The target is EthD, an ethyl tert-butyl ether degradation protein from Alphaproteobacteria.

Target sequence: MGLYTYVAFICPTPGREEEFDHWYDTVHMPDVARMPGVVSARRFHIERIKTKDWEPPAWRSMAIYELETDDPEITLAAIREASGTDIMPLSDAMTKDGMLTIVGRPTASIG

Starting nanobody, numbered sequentially along the chain: DVQLQASGGGSVQAGGSLRLSCVASQNLSEFTLVGWYRQVPGSQRERVALIFIDKTSYAGSVEGRFTISRDNAKNSIYLQMNNLKPEDSAVYYCRAIGRRDYWGQGTQVTVSS

Computed backbone of the complex, before any changes:
Amino acid sequence: MGLYTYVAFICPTPGREEEFDHWYDTVHMPDVARMPGVVSARRFHIERIKTKDWEPPAWRSMAIYELETDDPEITLAAIREASGTDIMPLSDAMTKDGMLTIVGRPTASIG
Amino acid sequence: DVQLQASGGGSVQAGGSLRLSCVASQNLSEFTLVGWYRQVPGSQRERVALIFIDKTSYAGSVEGRFTISRDNAKNSIYLQMNNLKPEDSAVYYCRAIGRRDYWGQGTQVTVSS
């Protein structure tokens, strides 16, 4: 059993940001949080992106899920199987173009 | 570890029915996502039906014909397959995802025209 952090950077469909925020906070994040291994969830409005020499996707939203699992691929498989089905319905207020997902294993901390 | 034992496959004529069973060796209630998949030789395994908590989902090709259910008291997952078609012929695998991700060994379904 180990701890992992799953991060998603997401682009709302342009012009539908309020619809995205409402749907994500009331439908999608709860659906993901119920997946095996997910112990907490937080969403952030991205205030600033800084890159050195490339143009990032218009990520306006970041979701962070803390996982407690023997293998984070178990959680990712469950999300993949459920996503876009009646189990985890998706909204047209979210675009998958430019979506970035990351899994990290915490190794150090301060504070 | 949990073992999943699938059974109930066999040969049937088109239009017929079969009921697949998958028995977990312990504690099926610990698996929030369970399902049935199928595979034709030379192809990727495809999702047929899922149960997540109180929700179900079906592949479009089987919706209205197949029904997935689970009985936690019997540690069992079922797939009722009605109005079978030759294209439903495949090896069917059950899967249970919770703290671990387990697959059954498969049961052959053959539908003749």

Every structure and binding effect here is a computed prediction, not a measurement.

Round 1. With the starting nanobody as the reference, what does D101G do to its affinity for the target?

Result: Predicted affinity falls sharply. D101, in the binder's CDR3, rests against target I74, and with glycine there no reliable binding pose emerges. Losing the side chain may remove that support and loosen the loop. The reference stays.

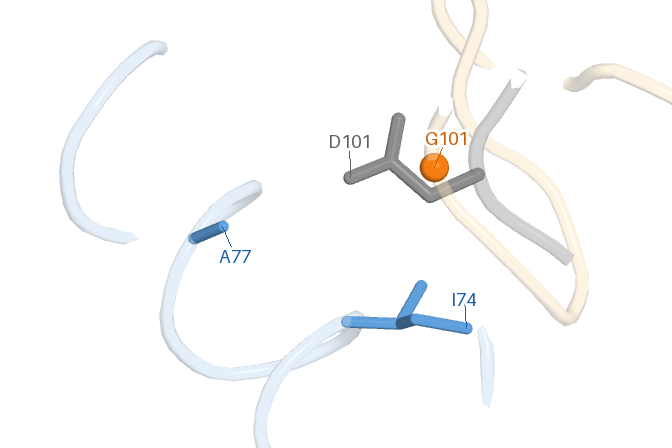
D101G beside target I74 and A77, with the old side chain gray, the new one orange and target residues blue. Each close-up shows one of several predicted models, with close polar atoms joined by dashes; only those that persist from model to model count as bonds in the text.

Round 2. Does F52W/R95I make the binder stick better to the target?

Result: No, predicted binding is far worse. In the reference, CDR2 residue F52 lies against target R34, M35 and I87, while CDR3 residue R95 forms a salt bridge with target E81. The variant cannot be placed with confidence. Tryptophan adds bulk and isoleucine cannot pair with a charge, but neither swap can be blamed separately.

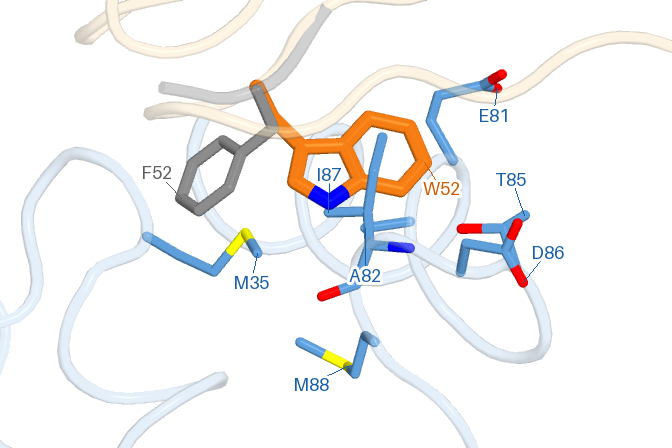
F52W overlaid on the reference pose, near target M35, E81 and I87.

Round 3. How does G98F alter the interaction between binder and target?

Result: The predicted interaction is greatly diminished. G98, in CDR3, only grazes target P36 and I74, and the phenylalanine variant has no dependable pose. There may be no room for a ring, or the loop may need a backbone shape that glycine adopts most easily.

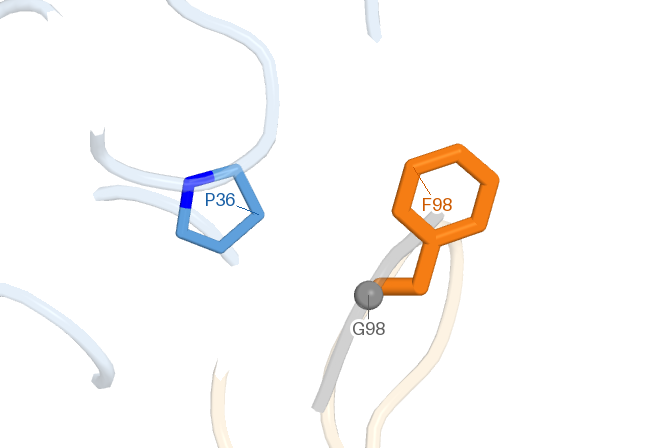
G98F beside target P36.

Round 4. What does I53Q do to the binder's affinity?

Result: Nothing meaningful; predicted affinity holds steady. In CDR2, I53 leans on target R34, whereas glutamine hydrogen-bonds to it. Arginine offers both a hydrocarbon stem and a polar tip, so one contact plausibly substitutes for the other. The swap is not kept.

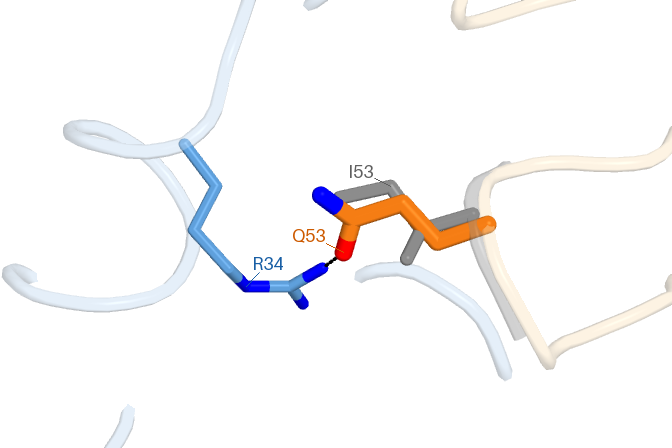
I53Q beside target R34.

Round 5. Does G98I help the binder hold on to the target?

Result: No, modelled binding is much worse. The glycine's faint contact with target P36 and I74 again gives way to an uncertain pose. Both a branched and an aromatic side chain fare badly here, suggesting that this part of CDR3 needs smallness or backbone freedom.

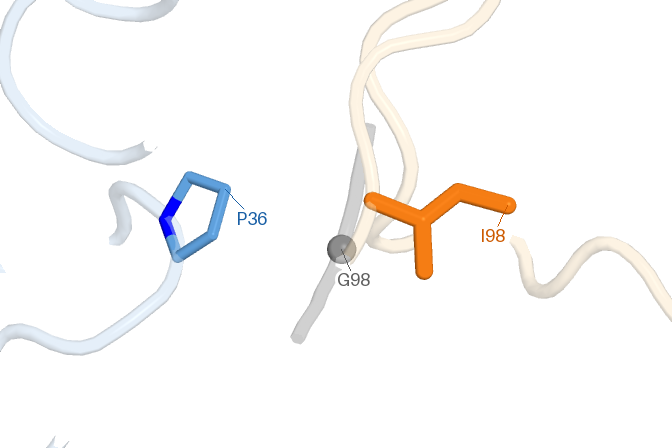
G98I beside target P36.

Round 6. How does L50V/T56I change the interaction?

Result: It is predicted to weaken greatly. Within CDR2, L50 nestles against target E81 and I87, and T56 brushes target D86 and I87. No convincing complex is found after the swaps. Valine may be too short to reach, or isoleucine may disturb the loop; the pair leaves this open.

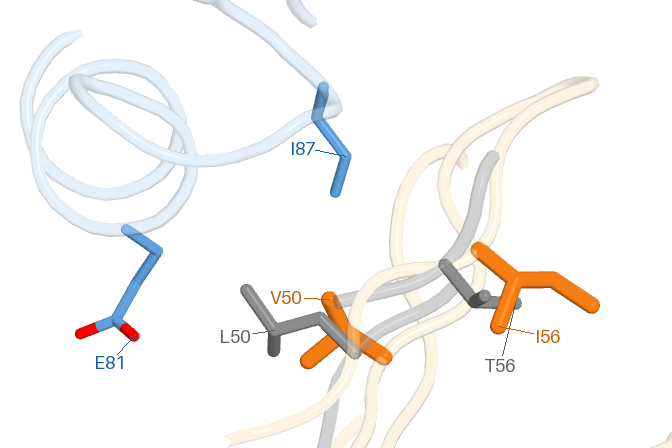
L50V/T56I with target E81 and I87.

Round 7. What effect does R95S/R99K have on affinity?

Result: It lowers predicted affinity steeply. In the reference CDR3, R95 pairs with target E81 and R99 touches target M1, but the variant has no trustworthy pose. Lysine preserves a positive charge and serine does not, making the salt bridge the likelier loss, although neither swap is isolated.

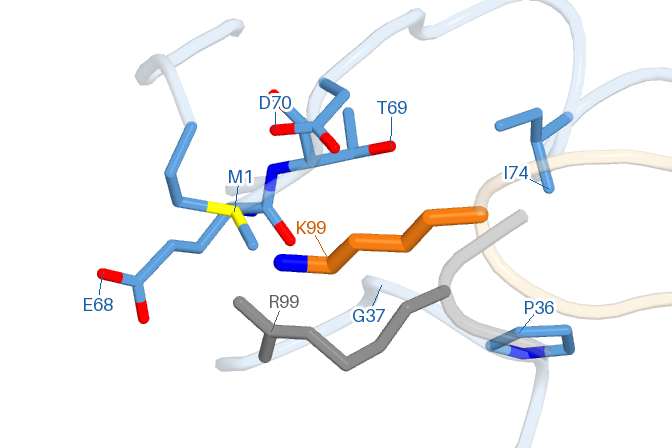
R99K overlaid on the reference pose, near target M1, D70 and I74.

Round 8. Does L33S make the binder stick better?

Result: No, it is expected to bind far worse. L33, in CDR1, covers target A78, and with serine the binder's placement becomes uncertain. A small helical alanine leaves space for a hydrophobic partner, which short, polar serine probably cannot fill.

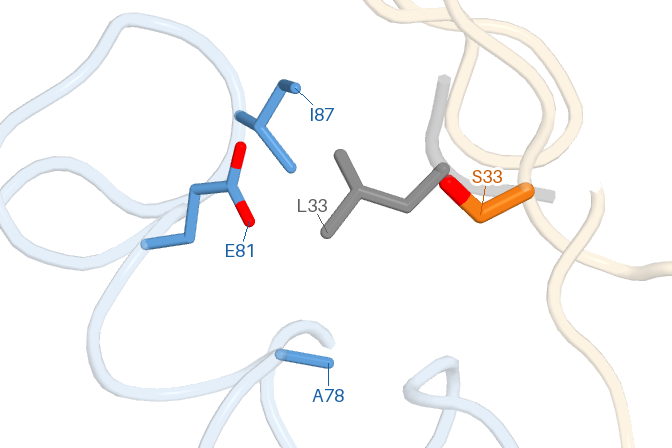
L33S near target A78, E81 and I87.

Round 9. How does T32M alter the interaction?

Result: The predicted interaction is enhanced. T32, in CDR1, hardly reaches target P36, while the longer, flexible methionine settles against the proline ring. That nonpolar contact may explain the gain, even though binder I53 loses its contact with target R34. The T32M design becomes the reference.

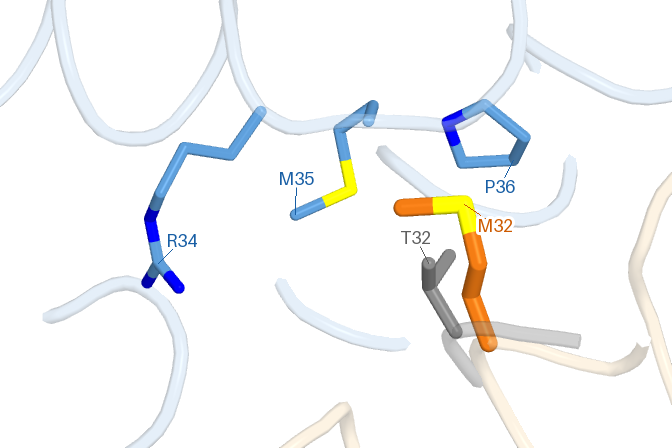
T32M with target R34, M35 and P36.

Round 10. What does R100G do to the binder's affinity?

Result: It raises predicted affinity. R100, in CDR3, forms a salt bridge with target D70 in the starting design, but in the current reference it only skims target I74, as does glycine. Binder I97 gains a contact with target A77, so glycine may help the loop settle against the helix. The reference now carries T32M/R100G.

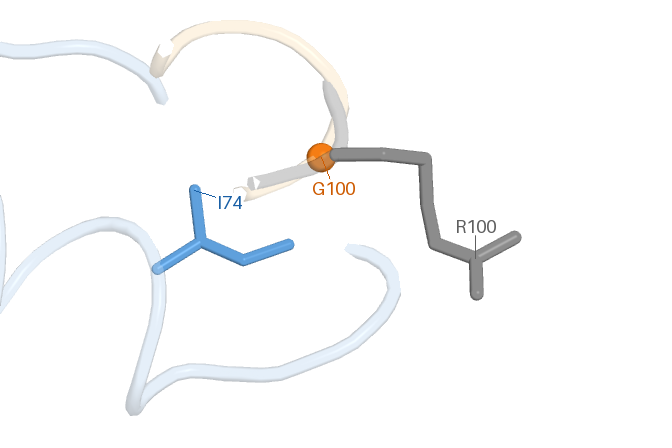
R100G beside target I74.

Round 11. Does R99G/G100E improve the binder's grip?

Result: No, predicted binding is worse. Both CDR3 positions make only glancing contact with target I74 before and after, but binder I97 loses target A77. The harm may come from a change in loop shape or charge and cannot be assigned to one swap. The reference stands.

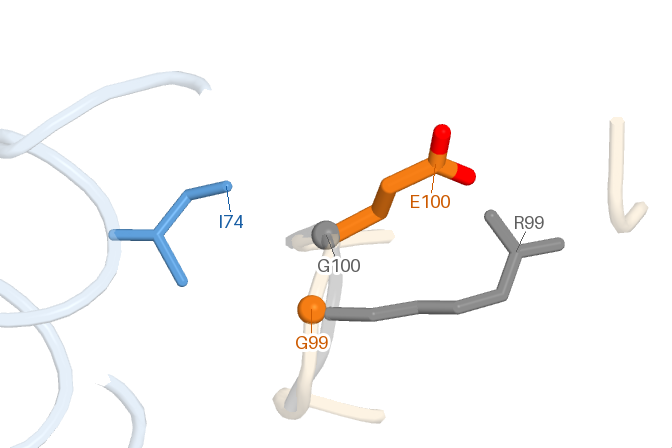
R99G/G100E beside target I74.

Round 12. How does R95Y affect the interaction?

Result: The modelled interaction is diminished. The CDR3 salt bridge to target E81 disappears, and tyrosine only brushes target A77, R80 and E81. Binder L33 also loses target A78. New contacts from binder R47 to target T85 and binder S57 to target D86 apparently do not compensate. This single swap suggests that the positive charge facing E81 matters.

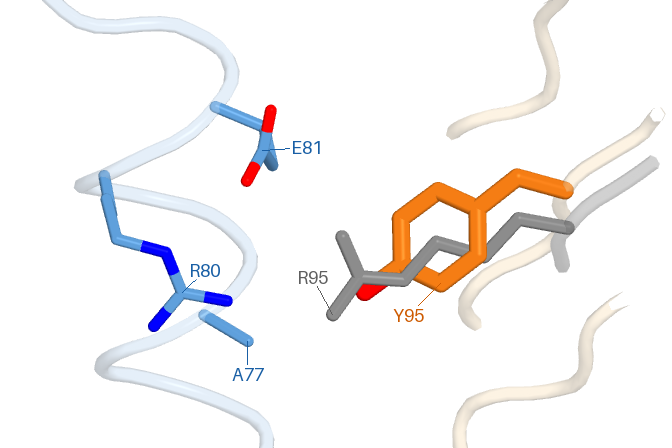
R95Y with target A77, R80 and E81.

Round 13. What does M32F do to affinity?

Result: It lowers predicted affinity. The CDR1 phenylalanine keeps target P36 and also reaches I74 and A78, while binder R47 and S57 gain hydrogen bonds to the target backbone. However, binder R47 loses its salt bridge with target E81, binder F52 leaves target R34, and binder I97 leaves target A78. The rigid ring seems to make its extra contacts by displacing more useful ones.

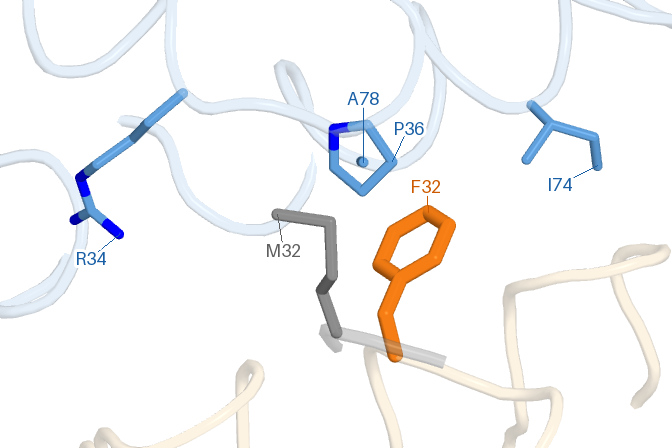
M32F with target R34, P36, I74 and A78.

Round 14. Does F52L/G100S make the binder stick better?

Result: No, computed binding is far worse. Leucine in CDR2 retains target M35 and I87 but not R34, and serine in CDR3, like glycine, scarcely meets target I74. Binder I97 loses both target A77 and A78, perhaps the costliest change. Elsewhere, binder K55 pairs with target D31, binder R99 touches target M1, and binder E63 nears the similarly charged target D86. This round cannot separate the two swaps.

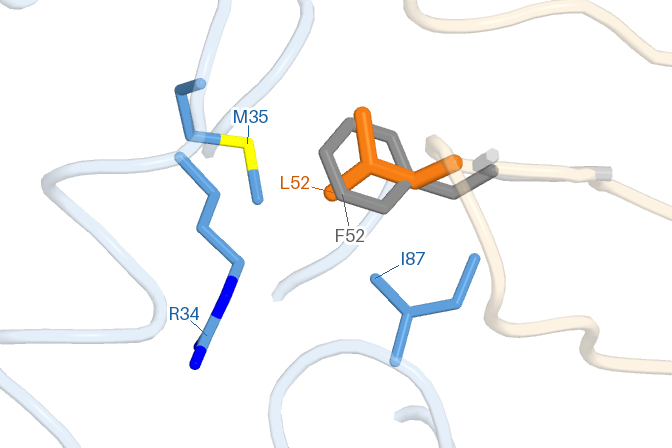
F52L with target R34, M35 and I87.

Round 15. How does M32D/S57D alter the interaction?

Result: It is predicted to strengthen. In CDR1, D32 gives up methionine's hold on target P36 and makes no steady contact. In CDR2, where S57 touches only target I87, D57 lies along target T85, D86 and I87 and hydrogen-bonds to the D86 backbone. This broader fit may outweigh the repulsion between the two aspartates, though neither swap is tested alone. Both join R100G in the new reference.

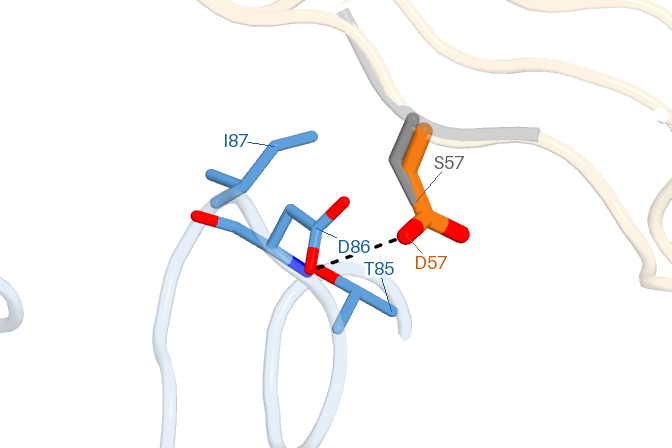
S57D with target T85, D86 and I87.

Round 16. What does I97T do to the binder's affinity?

Result: Predicted affinity drops sharply. I97, in CDR3, sits snugly on target A77 and A78, whereas threonine merely grazes target P36, I74 and A78. The smaller, more polar side chain probably leaves the alanine patch poorly covered. Binder R95 is no longer close to the like-charged target R80, but that does not rescue the design.

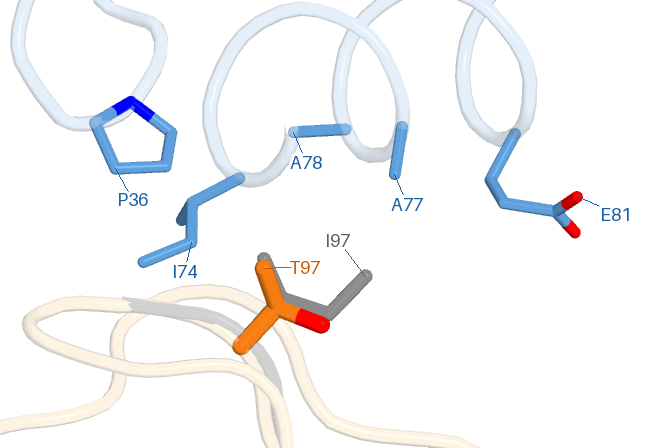
I97T with target P36, I74, A77, A78 and E81.

Round 17. Does F52E tighten binding?

Result: No, predicted binding stays roughly where it is. The CDR2 glutamate loses target M35, keeps R34 and I87, and adds a salt bridge to R34. Binder K55 also pairs with target D31, while binder D32 and R95 settle against target P36 and E81, respectively. Charge pairing seems to offset the lost ring. The reference keeps F52.

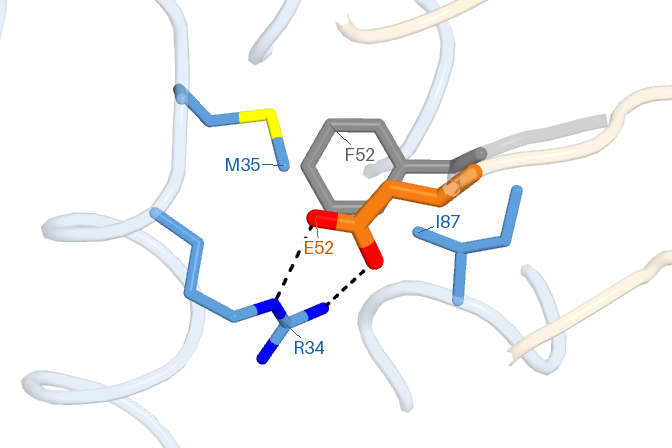
F52E with target R34, M35 and I87.

Round 18. How does F52L on its own change the interaction?

Result: It leaves the predicted interaction essentially unaltered. Leucine holds target M35 and I87 and lets go of R34. Binder K55 pairs with target D31, and one like-charge encounter is traded for another: binder E63 nears target D86 as binder R95 leaves target R80. This tolerance points toward G100S as the problem in round 14, although the reference has since changed. The swap is not kept.

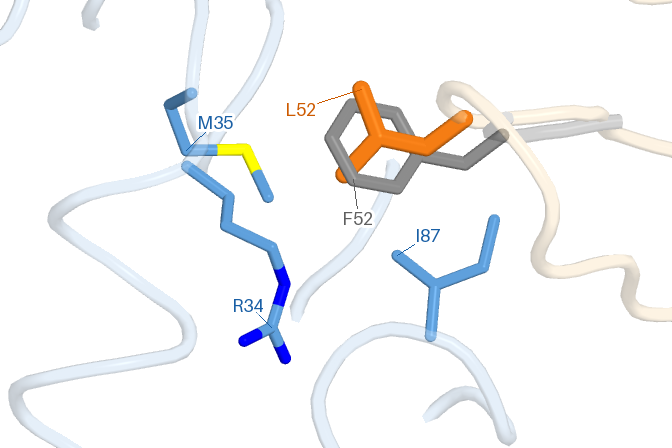
F52L alone with target R34, M35 and I87.

Round 19. What does D57N/G100V do to affinity?

Result: It lowers predicted affinity greatly. In CDR2, N57 keeps only target T85, losing D86, I87 and the backbone hydrogen bond, so removing the like charge brings no evident benefit. In CDR3, valine grazes target I74 just as glycine does, while binder R99 and D101 gain contacts with target M1 and I74. Either the lost CDR2 fit or a stiffer CDR3 could be responsible. The reference stays.

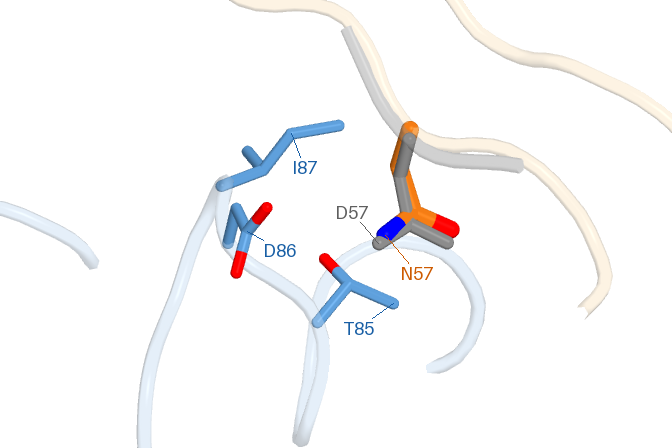
D57N with target T85, D86 and I87.

The best design overall is the round 15 reference, which carries T32D/S57D/R100G. It has a confidently modelled interface and is predicted to bind far better than the starting nanobody.

Final sequence: DVQLQASGGGSVQAGGSLRLSCVASQNLSEFDLVGWYRQVPGSQRERVALIFIDKTDYAGSVEGRFTISRDNAKNSIYLQMNNLKPEDSAVYYCRAIGRGDYWGQGTQVTVSS

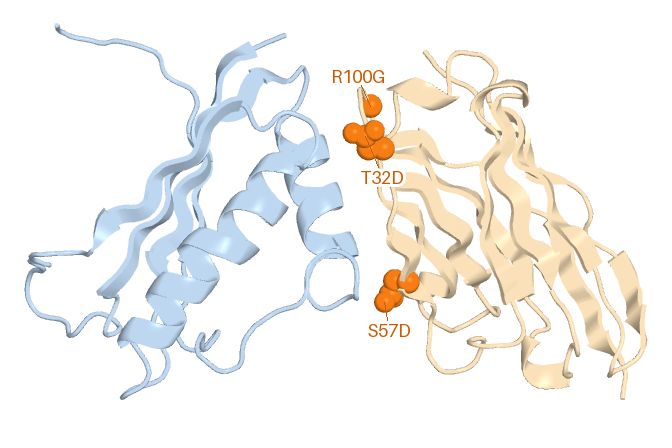
The whole final complex, with the target pale blue, the binder pale orange and side chains that differ from the start as orange spheres.

Against this target, the predictions favor hydrophobic cover for a helix and polar partners for its glutamate. Binder L33 and I97 cover target A77 and A78 between them, and a smaller polar residue at either position is very costly. Target E81 is held by salt bridges from binder R47 and R95 and a hydrogen bond from Y37. Every design lacking R95 fares worse, while the framework residues Y37 and R47 are never swapped.

Along the target's T85 to I87 loop, the predictions favor keeping binder L50 and D57, though the evidence for both comes from paired swaps. Binder position 52 is more forgiving, accepting phenylalanine, leucine or glutamate, and position 53 accepts isoleucine or glutamine. Position 32 does better with methionine than with threonine or phenylalanine, yet the best design has aspartate there and no steady contact.

In CDR3, the predictions favor glycine at 98 and 100 and keeping D101. Replacements for G100 always fare worse, though each comes with a second swap. The changes to avoid are bulk at 98, loss of the positive charge at 95, and new contacts that come at the expense of those with target A77, A78 and E81.